# Substitutions in a minibinder against a mycobacterial GntR domain

The target is the C-terminal domain of a GntR-family protein from Mycobacterium. Its binding site is mostly helical, with a loop along one side, and mixes hydrophobic and charged residues.

Target sequence: MTKRDLADVANVQAHVGGELAARAAISISDQQLRGLRQIQAQLEEAYAADDDERTVQLNHEFHRAINIAADSPKLAQLMSQITRYAPESVFPSIEHWPARAIKHHRRILSALAKHDDKLARAAMADHLAASAIPLIDHLIARGVVAEGGALGTSRPGRS

Starting binder: MSERIRRLVRRFAELTGEDDPDEFEEYIESLLRAFGYNESSPEKSKRRFVVSVLMFLGIFSGAASLAAEAAS

Predicted starting complex, target first:
């Protein structure tokens, strides 16, 4: 697994995730939006209370509710396959990322409430991309991922 | 890894709809170690690290659970 491989996976994840969010913005109902706001409020409470199980569950439910509103089962299937395809490339950027994720969720909610598909796409893509670069550098520093190079090629010195 | 953290990983594995949650739990534990899970850290720090990893994976687990339901 190279840095390029991880960047490629992260870029595809951001693109597919952004598309699902954009479709959700177009089709989300008022009832779905109220439910999503309730999930987010409970997520913020659970995180502040250090309730780990509720935090993890509510974060899952937040994204699941968006994907339900997107009503795009084949695109959701591709999203899940991309994650399973490169599990070593999945990349939390460290213990401070949940607070940043909560802030990204607020931007996504604002876009959905406005039915602004362009903003929803960008906000979800930013949410996904914000963790990728710092995490890739972290994994390289730990020796889990090799720096640079094309897939399947050896790069001895270039002189 | 404490029983509390192992339970958290198990609960996440169940949310994804994986057929073999024991195997998936072991996979997640190895992933945590690769990302720098430090057994010597205070328990609160370890839990926050694990929550961070699981929240990131959660972006994708919502899609995974829908895909699993469609296949059933």
């Amino acid at each position: 697994m190279t840095k390029r491989d991880l960047a490629d996976v992260a870029n595809v994840q951001a693109h597919v995730g952004g598309e699902l969010a954009a479709r959700a913005a177009i089709s989300i109902s008022d009832q779905q939006l109220r439910g999503l706001r309730q999930i987010q409020a409970q997520l913020e409470e659970a995180y502040a209370a250090d309730d780990d199980e509720r935090t993890v569950q509510l974060n899952h439910e937040f994204h699941r509710a968006i994907n339900i509103a997107a009503d795009s089962p084949k695109l959701a299937q591709l999203m899940s396959q991309i994650t399973r395809y490169a599990p070593e490339s999945v990349f939390p950027s460290i213990e401070h990322w949940p607070a940043r994720a909560i802030k990204h969720h607020r931007r996504i909610l604002s876009a959905l409430a406005k039915h602004d598909d362009k903003l929803a796409r960008a906000a979800m893509a930013d949410h996904l991309a914000a963790s990728a670069i710092p995490l890739i550098d972290h994994l390289i520093a730990r020796g889990v991922v090799a720096e640079g190079g094309a897939l399947g090629t050896s790069r001895p010195g270039r002189s | 890894m404490s029983e509390r953290i192992r339970r958290l990983v198990r609960r996440f594995a169940e949310l994804t709809g994986e057929d073999d949650p024991d195997e998936f739990e072991e996979y997640i534990e190895s992933l945590l170690r690769a990302f720098g899970y430090n057994e010597s850290s205070p328990e609160k720090s370890k839990r926050r690290f694990v929550v961070s990893v699981l929240m990131f994976l959660g972006i994708f687990s919502g899609a995974a659970s829908l895909a699993a339901e469609a296949a059933s």

The binder has 72 residues in three helices, and each variant modifies the incumbent, the best design so far. All structures and outcomes come from a prediction model, so real binding may differ.

## 1. A34G

Binder A34, in helix 2, hydrogen-bonds through its backbone to target R142. With glycine there, predicted affinity rises, and the variant becomes the incumbent.

G34 only grazes R142, but binder Y27, L31 and V53 now reach target F91, while binder F35 leaves it and salt bridges elsewhere lapse. Removing the methyl may let the binder settle differently against the loop.

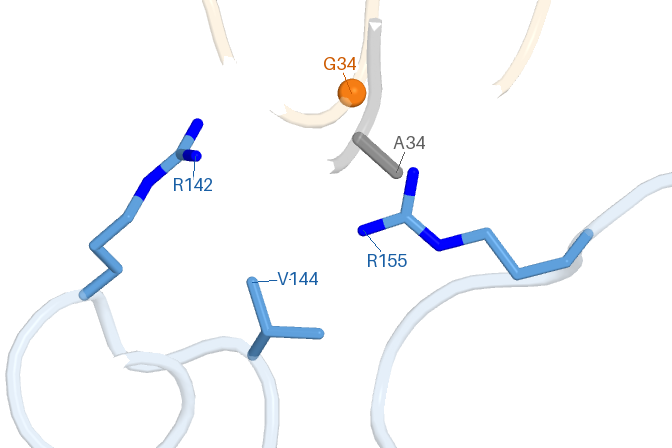
A34G with target R142, V144 and R155, showing the old side chain in gray, the new in orange and the target in blue. Throughout, dashed lines are the polar contacts of just the one model drawn; the text counts only contacts that most of the models share.

## 2. G58Y and E69L

In helix 3, binder G58 makes a backbone hydrogen bond to target H60, and binder E69 pairs with target R64. The modelled interaction gets much weaker, so both substitutions are dropped.

The model cannot place this binder reliably, leaving no new contacts to interpret. Tyrosine may not fit where glycine sat, and leucine cannot form a salt bridge.

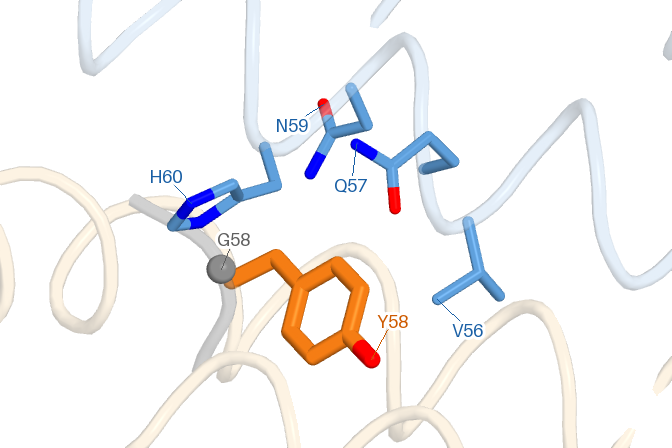
G58Y with target V56, Q57, N59 and H60.

## 3. F60L and A63W

Binder F60 lies against target Q13, M79, T83 and L128, and binder A63, a turn further along helix 3, against target A76 and M79. This variant is predicted to bind more weakly.

L60 keeps only Q13 and T83. W63 retains M79 and exchanges A76 for target G17, L20 and N67. Bulk added at one position apparently does not replace the ring removed from the other.

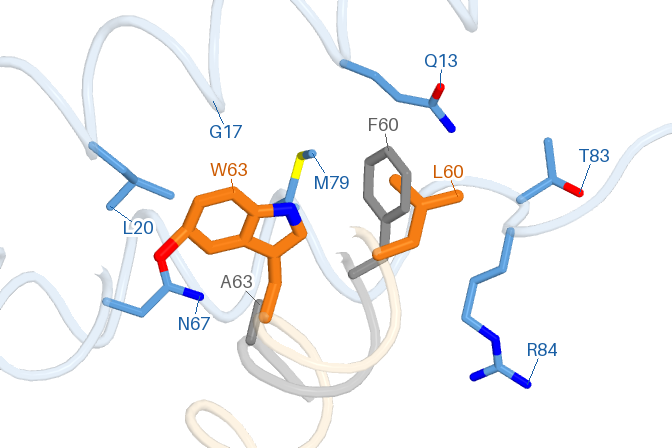
A63W and F60L with target Q13, G17, L20, N67, M79 and T83.

## 4. Y27D and I59L

Binder Y27, in helix 2, rests on target P87 and F91, while binder I59, in helix 3, meets target H63, H127 and L128. Predicted affinity falls sharply.

L59 preserves those partners and adds target W97, but D27 has no lasting contact, and binder L31 and L57 lose target F91. The likelier culprit is aspartate, a short, charged substitute for a ring on a nonpolar surface.

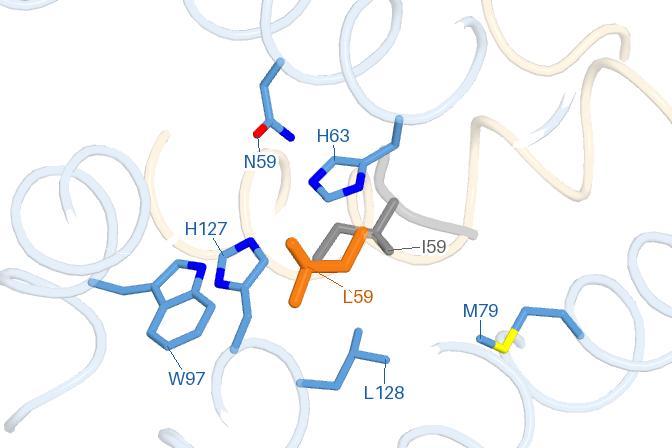
I59L with target H63, W97, H127 and L128.

## 5. R11Q and L54S

Binder R11, in helix 1, forms a salt bridge with target E53, and binder L54, in helix 3, covers target V56. Together the substitutions are predicted to be harmful.

Q11 still touches E53 and hydrogen-bonds to its backbone, and S54 still meets V56. The partners persist, but the lost charge pairing or thinner hydrophobic cover could explain the decline.

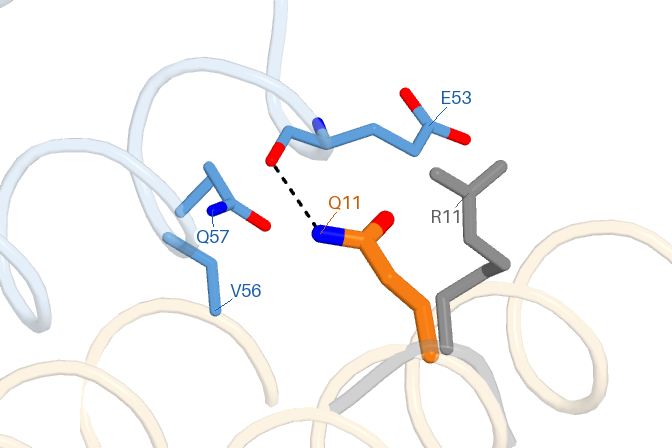
R11Q with target E53, V56 and Q57.

## 6. Y27N and F60M

Binder Y27 contacts target P87 and F91, and binder F60 sits among target Q13, M79, T83 and L128. Replacing both makes the modelled interaction far weaker.

N27 disengages just as aspartate did, suggesting that charge alone was not the problem. M60, like leucine, misses L128. Both positions seem to benefit from a ring, though neither is tested alone.

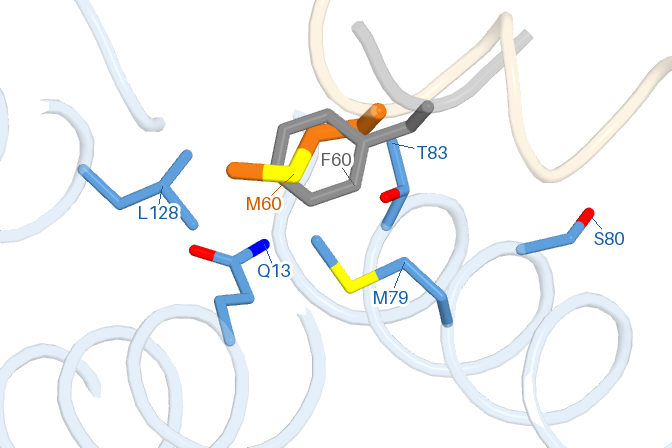
F60M with target Q13, M79, T83 and L128.

## 7. F35Y and L66V

Binder F35, in helix 2, touches target L135 and H138, and binder L66, in helix 3, touches target N67 and I68. The variant is predicted to bind more tightly and takes over as incumbent.

Y35 keeps its partners and extends to target I94 and L139, while the smaller V66 holds both of its own. Binder R7 also gains a salt bridge with target E53. The tyrosine's longer reach is a plausible contributor, but its share cannot be separated.

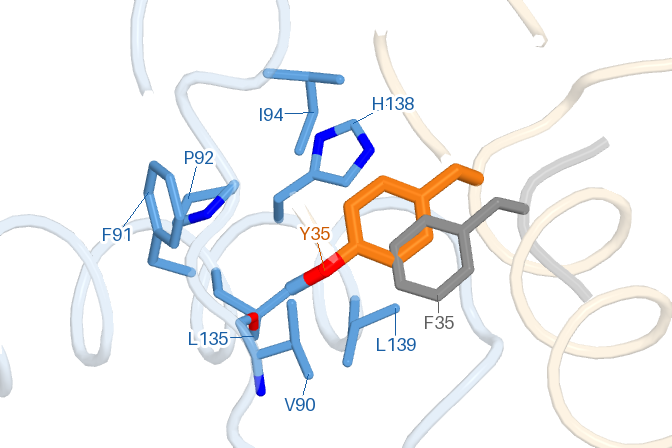
F35Y with target I94, L135, H138 and L139.

## 8. R7M, F49V and F56L

Binder R7, in helix 1, pairs with target E53. In helix 3, binder F49 contacts target I94, and binder F56 nestles against target V90, F91 and W97. Predicted affinity falls steeply.

M7 lets go of the target, V49 touches target I94 and E95, and L56 retains only W97. Binder Y35 also shifts off target L135 and H138. Smaller side chains probably support the loop contact poorly, with the lost salt bridge perhaps adding to the cost.

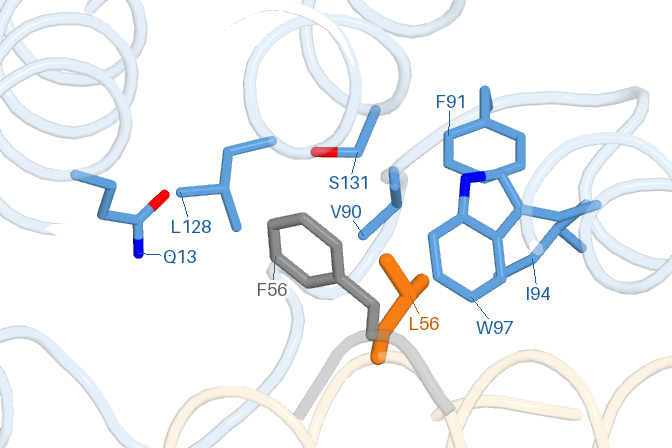
F56L with target V90, F91 and W97.

## 9. S52I and F56M

Binder S52, in helix 3, hydrogen-bonds to the backbone of target I94, and binder F56 contacts target V90, F91 and W97. The modelled interaction weakens.

I52 lies against target I94 and P98 but has no hydroxyl to offer. M56 touches target W97 and S131 and, like leucine, gives up V90 and F91, which suggests that a broad ring spans this surface better.

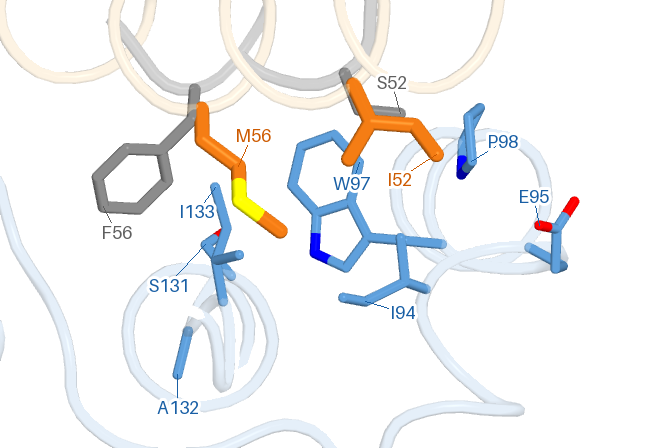
F56M and S52I with target I94, W97, P98 and S131.

## 10. G36Q and M55Y

Binder G36, in a loop, brushes target R142. Binder M55, in helix 3, fits among target T55, N59, W97 and P98, with a backbone hydrogen bond to N59. The pair is predicted to be very harmful.

Y55 keeps all of this and adds target L43 and A101, while Q36 makes no stable contact. Binder Y35 and F49 lose target L135 and I94, respectively. The ring may wedge the binder out of position, or the loop may need glycine's flexibility.

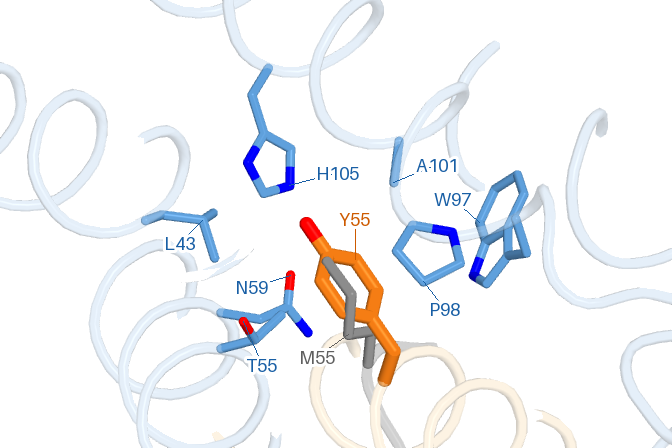
M55Y with target L43, T55, N59, W97, P98 and A101.

## 11. K44R and S72Q

Neither binder K44, in helix 3, nor the terminal S72 has a persistent target partner. Predicted affinity is essentially unchanged, and the incumbent stays.

R44 forms a salt bridge with target D50, while Q72 remains free. The new ion pair may be worth little because water competes for both charges.

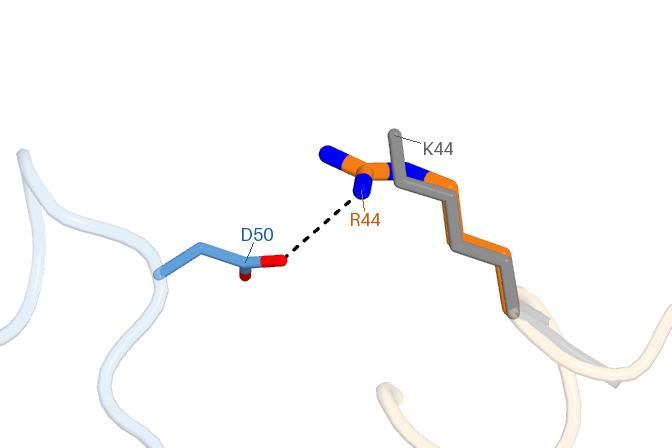
K44R with target D50.

## 12. D19S and F24M

Binder D19, in a loop, has no regular target contact, and binder F24, in helix 2, just skims target R155. The substitutions are predicted to be harmless, but offer no gain and are not kept.

Neither new residue engages the target, and binder Y27 loses R155. These positions appear peripheral to the interface.

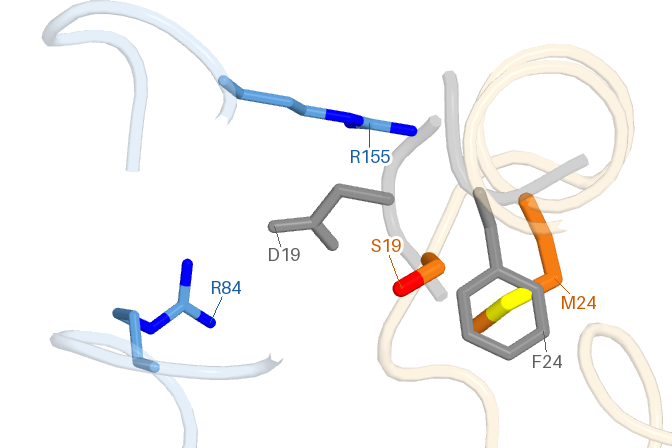
D19S and F24M with target R84 and R155.

## 13. G34A, K44R and A68R

Binder G34 lies at the fringe of target R142 and V144, while binder K44 and A68, in helix 3, have no stable partners. Predicted affinity rises, and all three substitutions carry forward.

A34 remains marginal, R44 again pairs with target D50, and R68 stays free. Binder Y27 and S65 gain packing against target F91 and R64, respectively. These contacts do not clearly explain the gain: K44R brought no evident benefit earlier, and G34A reverses a substitution once predicted to help, so context probably matters.

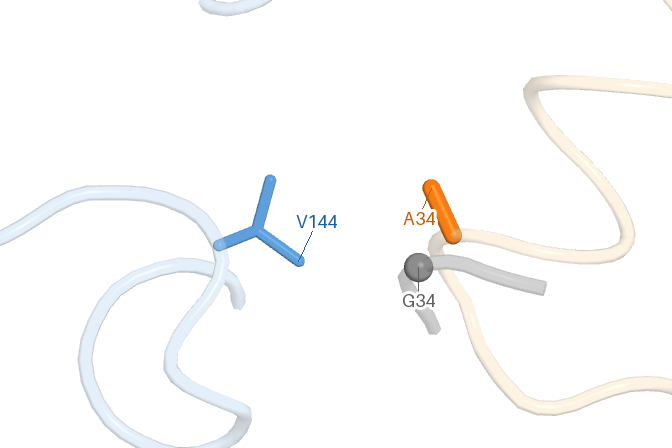
G34A with target V144.

## 14. T16A and S40E

Binder T16, in helix 1, has only slight contact with target H60, and binder S40, in a loop, has no consistent partner. The modelled interaction gets stronger, making this the incumbent.

Neither A16 nor E40 holds onto the target. Binder Y27 gains a hydrogen bond to the backbone of target P87, and binder Y35 and S52 gain target I94 and P92, although other loop contacts lapse. The effect is presumably indirect, perhaps through the binder's own conformation.

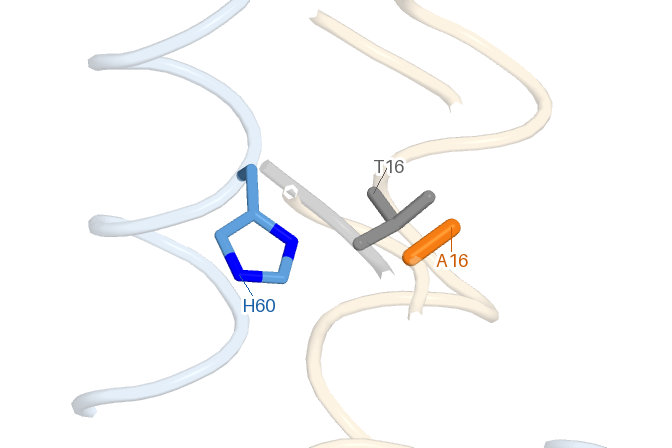
T16A with target H60.

## 15. L15S, F60Q and S61T

Binder L15, in helix 1, leans on target Q57 and H60. Binder F60 contacts target Q13, M79, T83 and L128, and binder S61 hydrogen-bonds to target H60. This variant is predicted to bind much more weakly.

T61 preserves its bond. S15 hydrogen-bonds to Q57, and Q60 to T83 while still touching M79, but the remaining packing at both positions disappears. The new hydrogen bonds probably cannot repay the lost hydrophobic burial.

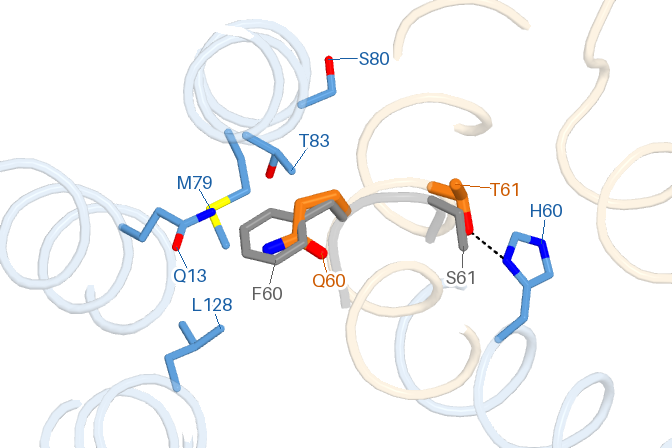
F60Q and S61T with target Q13, H60, M79, T83 and L128.

## 16. G62K and V66A

In helix 3, binder G62 lightly touches target H60, H63, R64 and N67, and binder V66 rests on target N67 and I68. There is a large fall in predicted affinity.

K62 brings its positive charge near target R84, and A66 loses both partners. Repulsion, crowding and lost packing could each contribute.

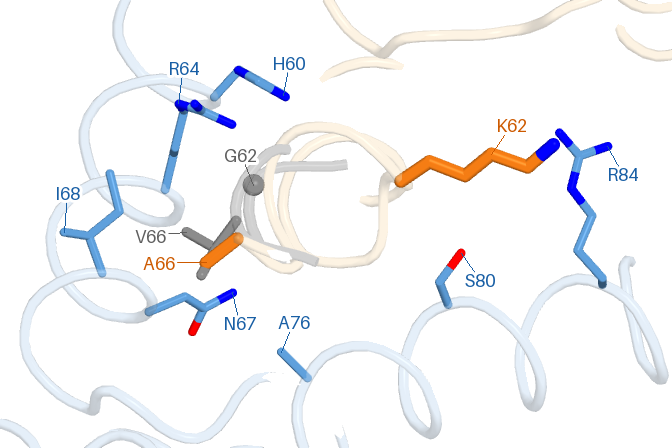
V66A and G62K with target H60, R64, N67, I68 and R84.

## The resulting design

Variant 14 is the best overall, with a confidently modelled interface and a predicted affinity far above the starting binder's. It carries T16A, F35Y, S40E, K44R, L66V and A68R, with position 34 back at alanine.

Final binder: MSERIRRLVRRFAELAGEDDPDEFEEYIESLLRAYGYNEESPERSKRRFVVSVLMFLGIFSGAASVAREAAS

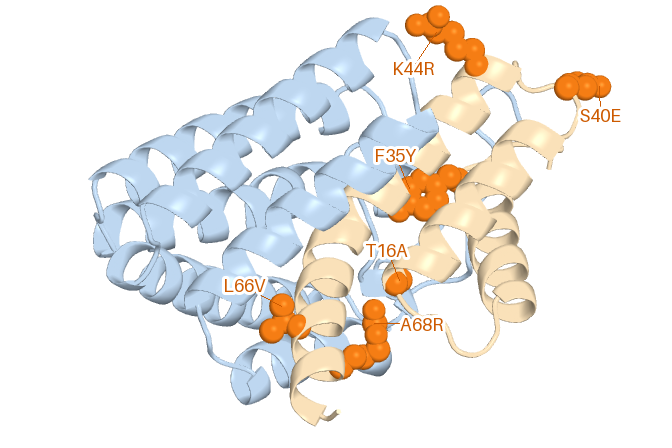
The final complex, with the target in pale blue, the binder in pale orange and side chains that differ from the start as orange spheres.

## What this target wants

The predictions favor an interface carried by binder helix 3, with F56 against target V90 and W97, F60 against target Q13, M79, T83 and L128, and M55 beside target N59 and P98. Binder position 66 appears to need at least valine's bulk to reach target N67 and I68. Helix 2 supplies aromatic support, with Y27 on target P87 and Y35 on target I94 and H138, while leucines 15 and 54 cover target H60 and V56.

Around this core, the favored designs place binder arginines near target D50, D52 and E53, binder E69 opposite target R64, and small hydroxyl side chains at binder positions 52 and 61.

The predictions argue against replacing the rings at binder positions 27, 56 and 60, enlarging M55 or the glycines at 36, 58 and 62, and putting positive charge near target R84. Because those substitutions came in combinations, each warning is an inference, best supported where different replacements lose the same contacts.